# Fitting a minibinder to ribosomal protein bL21

How can a small protein grip a surface that mixes greasy side chains, which favor burial, with polar groups that need new hydrogen-bond partners once water is displaced? This site on bL21, a protein of the bacterial large ribosomal subunit, presents that mixture across several strands and a loop.

Target sequence: MYAVFESGGLQFNAEVGTILKIPFLAIKPGETIALEKVLLVKSGENSIVGNPYLASARVEAEVLGEGLAEKVDVYKFKRRTKNRRHNGHRQKYTEIKINKIITPEN

Starting binder, 76 residues: GREAYVIVAKIIQKYYAERGVKLTNLFGDIDNPDFFFNKSTARILVDIAEALIKQGLLDSEEARRALKNLKALLAQ

A model of the two together, with the target as the first chain:
Amino acid sequence: MYAVFESGGLQFNAEVGTILKIPFLAIKPGETIALEKVLLVKSGENSIVGNPYLASARVEAEVLGEGLAEKVDVYKFKRRTKNRRHNGHRQKYTEIKINKIITPEN
Amino acid sequence: GREAYVIVAKIIQKYYAERGVKLTNLFGDIDNPDFFFNKSTARILVDIAEALIKQGLLDSEEARRALKNLKALLAQ
């Protein structure tokens, strides 16, 4: 059983127990969130899609924490402070653990 | 194989784009000629396409033919 949901303009496939990095949400670690923009749920051999969202489904997840996506800094090899840092703008992410996939039949 | 995947993916992306949903990261870099899909991603694509067709939300003979070819590939 899995679901495809959208958060922050991106789409993710989720199974119960999956850990995902999604675009940042200002929610404390340990809190539960509901991901209501569900595009698909597959249960057993049956798949159900919405138009475009499946309003009868949601994904419940626990927030584990936050972080920054890091660019690889391969050109800075001498001193930390002398040359212009190759320090691009980094996107914040929220790490979540999928706890439940809620459907009308479950 | 790759051609059927890209055909189905683009038709689904168009379907969702018309409804305000951009599928930007779900099916990989399908415009890259060196792109290789994996079976798990292809399965998700098949699941969406089949559900859309069964629910009467997508009516495309091109999608049906490409989906048949993609399903045959996944059965190997």

Every structure and effect described here is computed rather than measured. Each design is made from the incumbent, the best binder so far, and its edits carry forward only if it replaces that incumbent.

## Design 1: serine 40 to glutamate

After this edit in helix 2, does the binder hold the target more or less avidly?

Result: Apparently neither; predicted binding looks unchanged. Neither residue makes steady contact with the target, so the added charge has no evident partner.

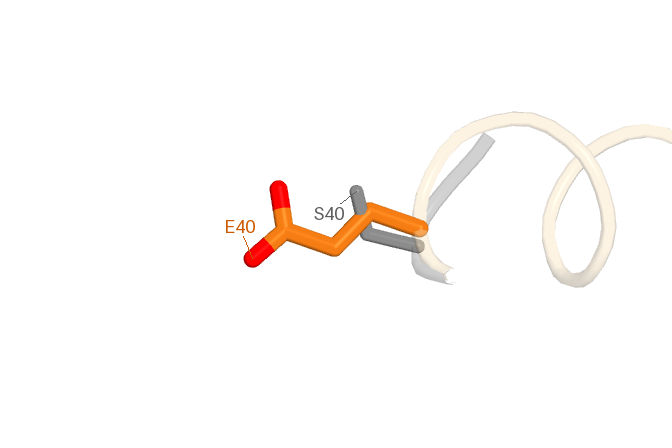
Serine 40 to glutamate, with the old side chain gray and the new orange; target residues, otherwise blue, are too distant to appear. These views use one predicted model apiece and draw its polar contacts as dashes; the text counts only contacts that most of the models share.

## Design 2: isoleucine 48 to phenylalanine

Should we expect this helix 2 edit to leave binding intact, or change it?

Result: Change it, for the better, by prediction, making this the incumbent. The binder's Ile48 reaches only target Leu40, whereas Phe48 lies against Val4, Leu39, Leu40 and Val49. The larger ring probably buries more of this hydrophobic patch.

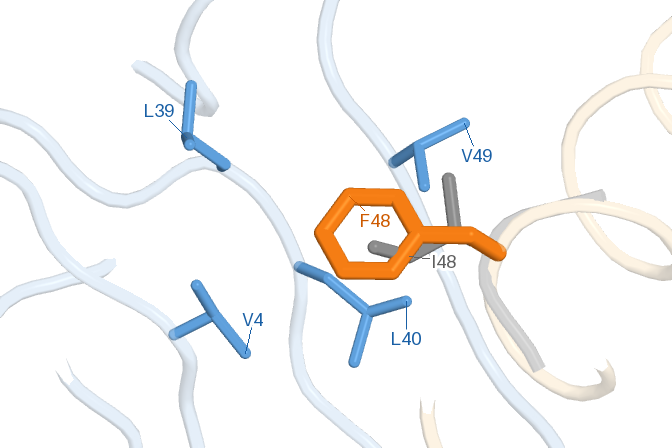
Isoleucine 48 to phenylalanine, with target Val4, Leu39, Leu40 and Val49.

## Design 3: glutamate 3 to serine and lysine 22 to serine

Does this variant bind more tightly than the incumbent does?

Result: Yes, it is predicted to bind more tightly, and both edits are kept. Binder position 3, in helix 1, has no lasting target contact either way, and loop position 22 retains its backbone hydrogen bond to target Gln11. The contacts do not explain the gain, and neither edit can be credited alone.

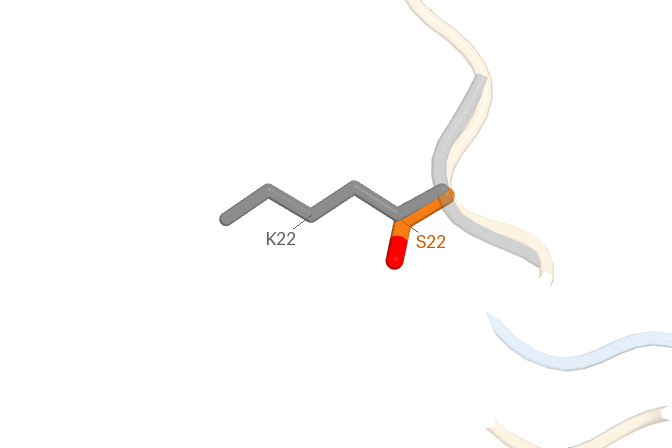
Lysine 22 to serine, with no target residue near enough to draw.

## Design 4: threonine 24 to arginine

Can this loop edit be regarded as beneficial for engaging the target?

Result: No, it is computed to be inconsequential. The incumbent's Thr24 has no steady hold on the target, and the longer, positively charged arginine finds none either.

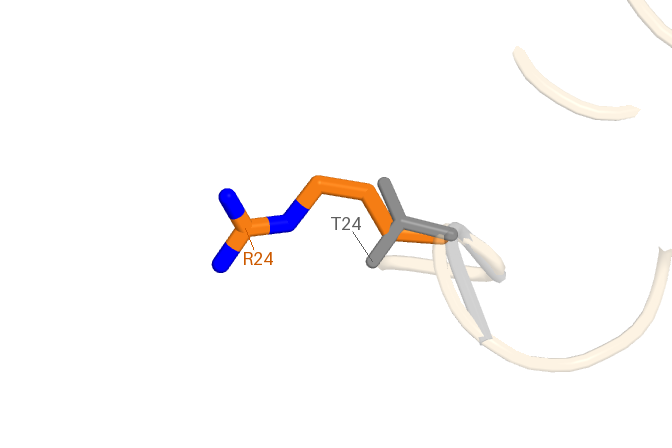
Threonine 24 to arginine, with no target residue within drawing range.

## Design 5: tyrosine 15 to glutamine and glutamine 55 to methionine

Suppose someone swaps in both residues. Is that an upgrade for binding?

Result: No, the prediction is more of a wash. In helix 1, position 15 loses its hydrogen bond to target Asn51. In helix 2, Met55 rests against target Val49, where glutamine bonds to that residue's backbone and touches Ile48. New contacts elsewhere, including a hydrogen bond from binder Tyr16 to the backbone of target Gly50, may offset the losses.

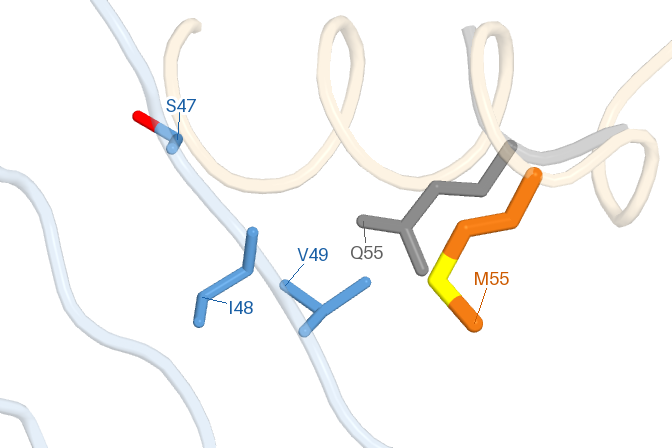
Glutamine 55 to methionine, with target Ser47, Ile48 and Val49.

## Design 6: phenylalanine 48 to isoleucine and glutamine 55 to histidine

Is this variant a stronger binder?

Result: No, it is predicted to be far weaker. The binder's Ile48 merely grazes target Leu40, giving up the ring's broad coverage. Its His55 only brushes target Ser47 and Val49, without glutamine's hydrogen bond. Both losses plausibly loosen helix 2, though this design cannot apportion the cost.

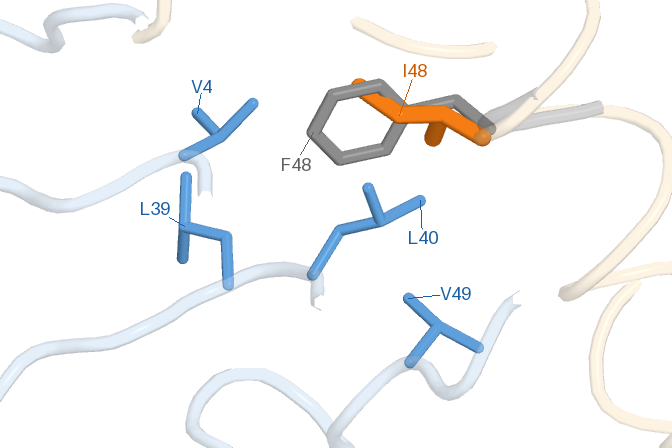
Phenylalanine 48 to isoleucine, with target Val4, Leu39, Leu40 and Val49.

## Design 7: leucine 26 to isoleucine

After this loop edit, is binding more avid or less?

Result: Neither, it seems; modelled binding is about the same. Both isomers sit against target Val4 and Gln11, and isoleucine adds Phe12 without evident benefit.

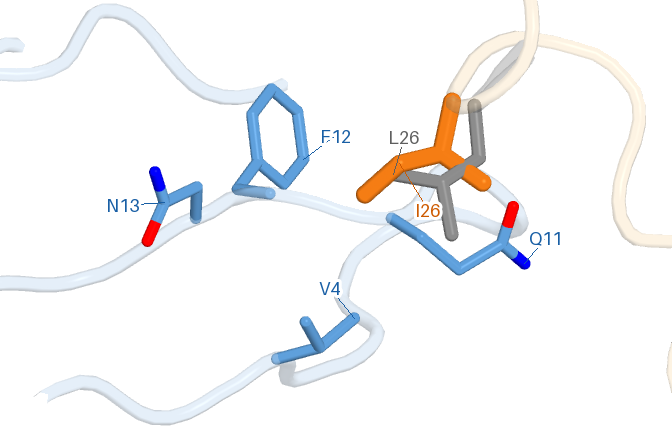
Leucine 26 to isoleucine, with target Val4, Gln11, Phe12 and Asn13.

## Design 8: leucine 26 to phenylalanine and aspartate 47 to leucine

Should we expect this pair to preserve binding, or alter it?

Result: Preserve it, according to the prediction. The binder's Phe26 adds contact with target Phe12 and Asn13, while its neighbor Asn25 disengages. In helix 2, Leu47 touches target Tyr2 and Lys42 but cannot make aspartate's hydrogen bond to the first or salt bridge with the second. Added packing may balance the lost polar bonds.

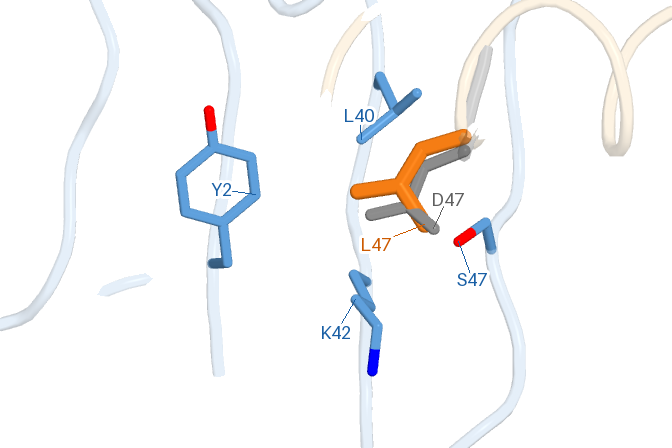
Aspartate 47 to leucine, with target Tyr2, Leu40, Lys42 and Ser47.

## Design 9: glutamine 55 to valine

Does this variant hold the target more tightly than the incumbent?

Result: No, less tightly, as modelled. The binder's Gln55 leans on target Ile48 and hydrogen-bonds to the Val49 backbone, whereas valine makes no stable contact. Since methionine is tolerated in design 5, valine's short reach may matter more than its lack of polarity.

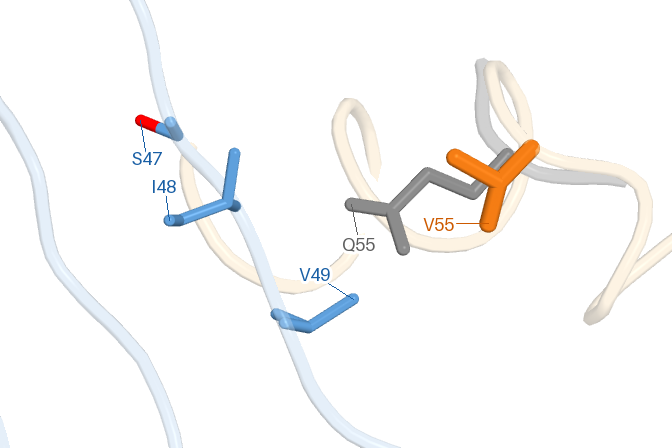
Glutamine 55 to valine, with target Ser47, Ile48 and Val49.

## Design 10: isoleucine 44 to phenylalanine and phenylalanine 48 to asparagine

Can these helix 2 edits be considered beneficial for binding?

Result: No, they are predicted to be detrimental. Binder position 44 shifts from target Tyr2 and Asn13 to Val4 and Leu40, while the small, polar Asn48 retains only target Leu40. A ring one helical turn away apparently cannot substitute for Phe48, even with a new salt bridge between binder Arg43 and target Glu15.

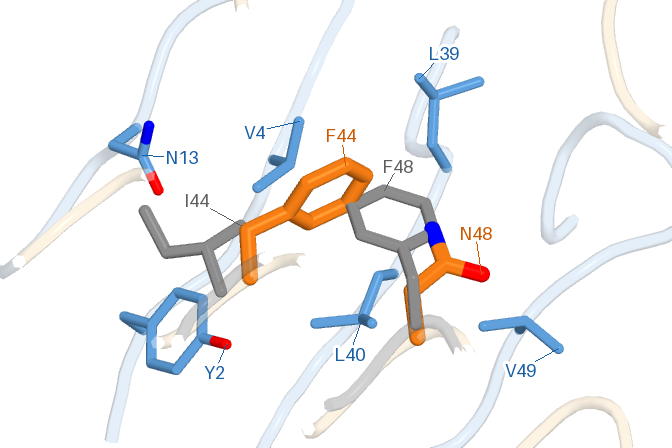
Isoleucine 44 to phenylalanine and phenylalanine 48 to asparagine, with target Tyr2, Val4, Asn13, Leu39, Leu40 and Val49.

## Design 11: arginine 19 to tyrosine

Suppose this edit goes into helix 1. Would binding get an upgrade?

Result: No, computed binding stays roughly level. Both side chains rest on target Pro52. Tyrosine also meets target Asn51, but binder Val21 loses target Tyr53, perhaps an even trade.

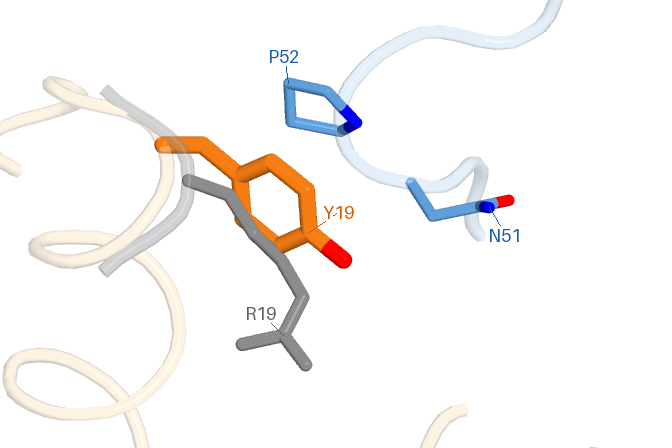
Arginine 19 to tyrosine, with target Asn51 and Pro52.

## Design 12: arginine 19 to leucine and leucine 26 to histidine

Is this double variant a stronger binder?

Result: No, it is expected to bind about as well. The binder's Leu19 keeps target Pro52 and adds Asn51. Its His26 exchanges target Val4 for Phe12 and hydrogen-bonds to Asn13 and the Gln11 backbone. Binder Asn25 loses its own bond to that backbone, so the loop seems to redistribute its grip.

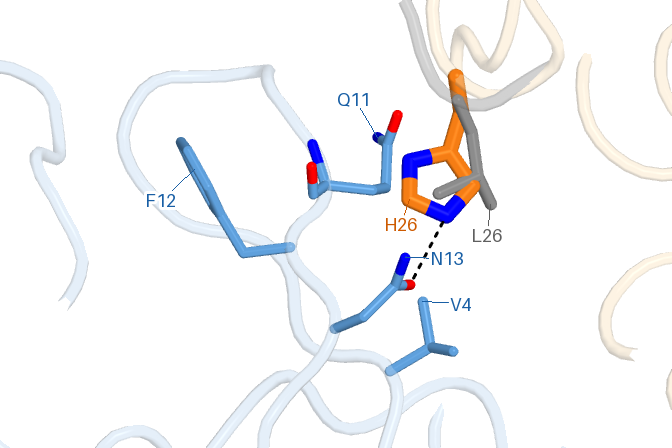
Leucine 26 to histidine, with target Val4, Gln11, Phe12 and Asn13.

## Design 13: serine 22 to proline and leucine 52 to lysine

After these edits, does the binder engage more or less avidly?

Result: Less avidly, the prediction suggests. Binder position 22 loses its backbone hydrogen bond to target Gln11, perhaps because proline restricts the loop and lacks an amide hydrogen. In helix 2, Lys52 keeps contact with target Val49 and adds hydrogen bonds to Asn51 and the Gly50 backbone, but binder Tyr16 and Val21 both leave target Leu39. Either edit could be responsible.

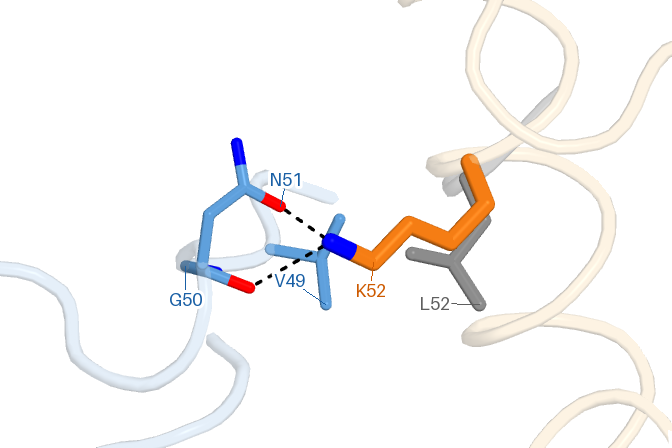
Leucine 52 to lysine, with target Val49, Gly50 and Asn51.

## Design 14: tyrosine 15 to phenylalanine and asparagine 25 to glutamine

Does this variant bind the target more tightly than the incumbent?

Result: Yes, predicted binding is tighter, and it becomes the incumbent. Without the hydroxyl, binder Phe15 only skims target Asn51, which binder Leu57 now touches. In the loop, Gln25 preserves asparagine's contact with target Leu10 and its bond to the Gln11 backbone. These contacts offer no clear explanation, and the credit belongs to the pair.

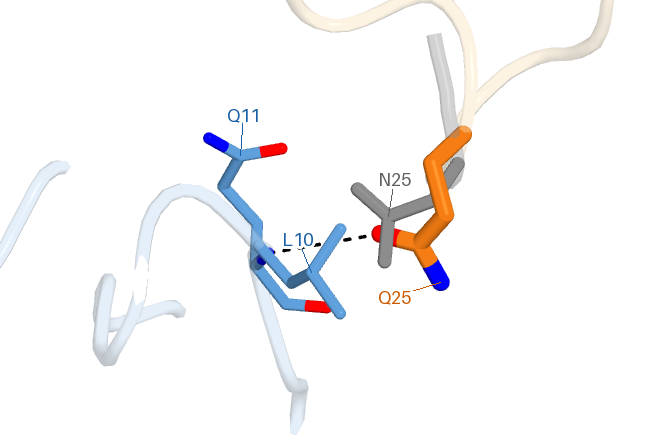
Asparagine 25 to glutamine, with target Leu10 and Gln11.

## Design 15: phenylalanine 15 to tryptophan

Can this edit be counted as beneficial for engagement?

Result: No, its modelled effect is negligible. The larger ring settles against target Asn51 and Pro52, but extra coverage of this target loop apparently adds little.

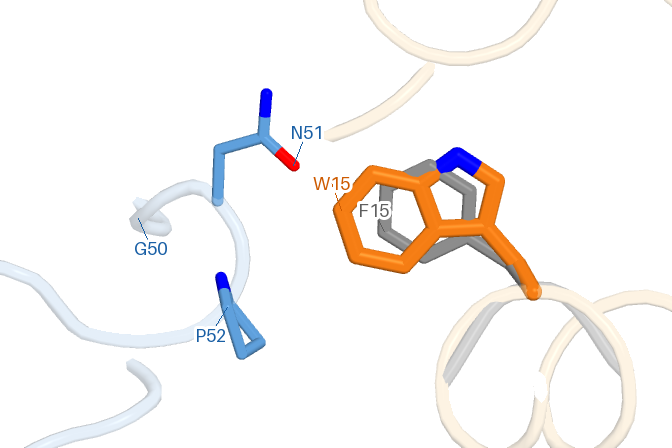
Phenylalanine 15 to tryptophan, with target Gly50, Asn51 and Pro52.

## Design 16: glutamine 25 to asparagine and phenylalanine 48 to isoleucine

Suppose someone restores both starting residues. Is that an upgrade?

Result: No, it is a predicted downgrade. Binder position 25 keeps the same contacts, while position 48 retreats to target Leu40 alone. Lost hydrophobic burial is the likelier cause, though the edits are not separated here.

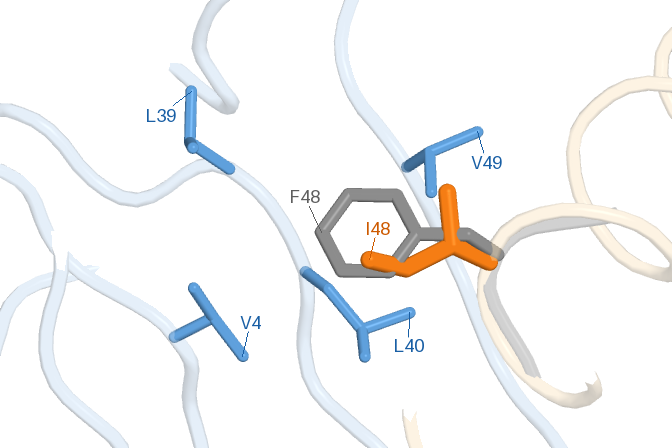
Phenylalanine 48 to isoleucine, beside target Val4, Leu39, Leu40 and Val49.

## What this target wants from a binder

The best overall is design 14, predicted to bind far better than the start. It carries glutamate 3 to serine, tyrosine 15 to phenylalanine, lysine 22 to serine, asparagine 25 to glutamine and isoleucine 48 to phenylalanine.

Final sequence: GRSAYVIVAKIIQKFYAERGVSLTQLFGDIDNPDFFFNKSTARILVDFAEALIKQGLLDSEEARRALKNLKALLAQ

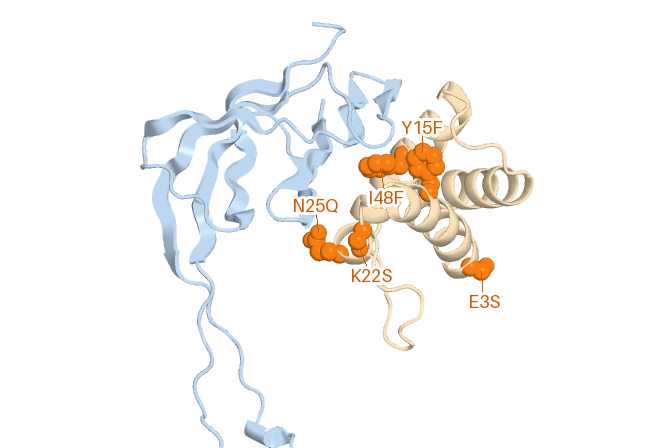
The final complex, with the target pale blue, the binder pale orange and side chains that differ from the start as orange spheres.

The predictions most clearly favor phenylalanine at binder position 48, spanning target Val4, Leu39, Leu40 and Val49. Farther along helix 2, they favor a side chain at 55 that reaches target Val49 well, such as glutamine. In the binder's loop, the favored design has Ser22 and Gln25, both hydrogen-bonded to target Gln11. Binder Tyr16 and Val21 cover target Leu39 and Pro52, and binder Ala51 lies along target Ser47 to Val49, though no edit tests these three.

Binder positions 15, 19, 24, 26 and 40 appear permissive, and the salt bridge at 47 can be lost in at least one pairing. The predictions argue against smaller residues at 48, valine at 55, and proline at 22 combined with lysine at 52. Added contacts alone do not guarantee better predicted binding; the clearest reward comes from covering the target's hydrophobic patch.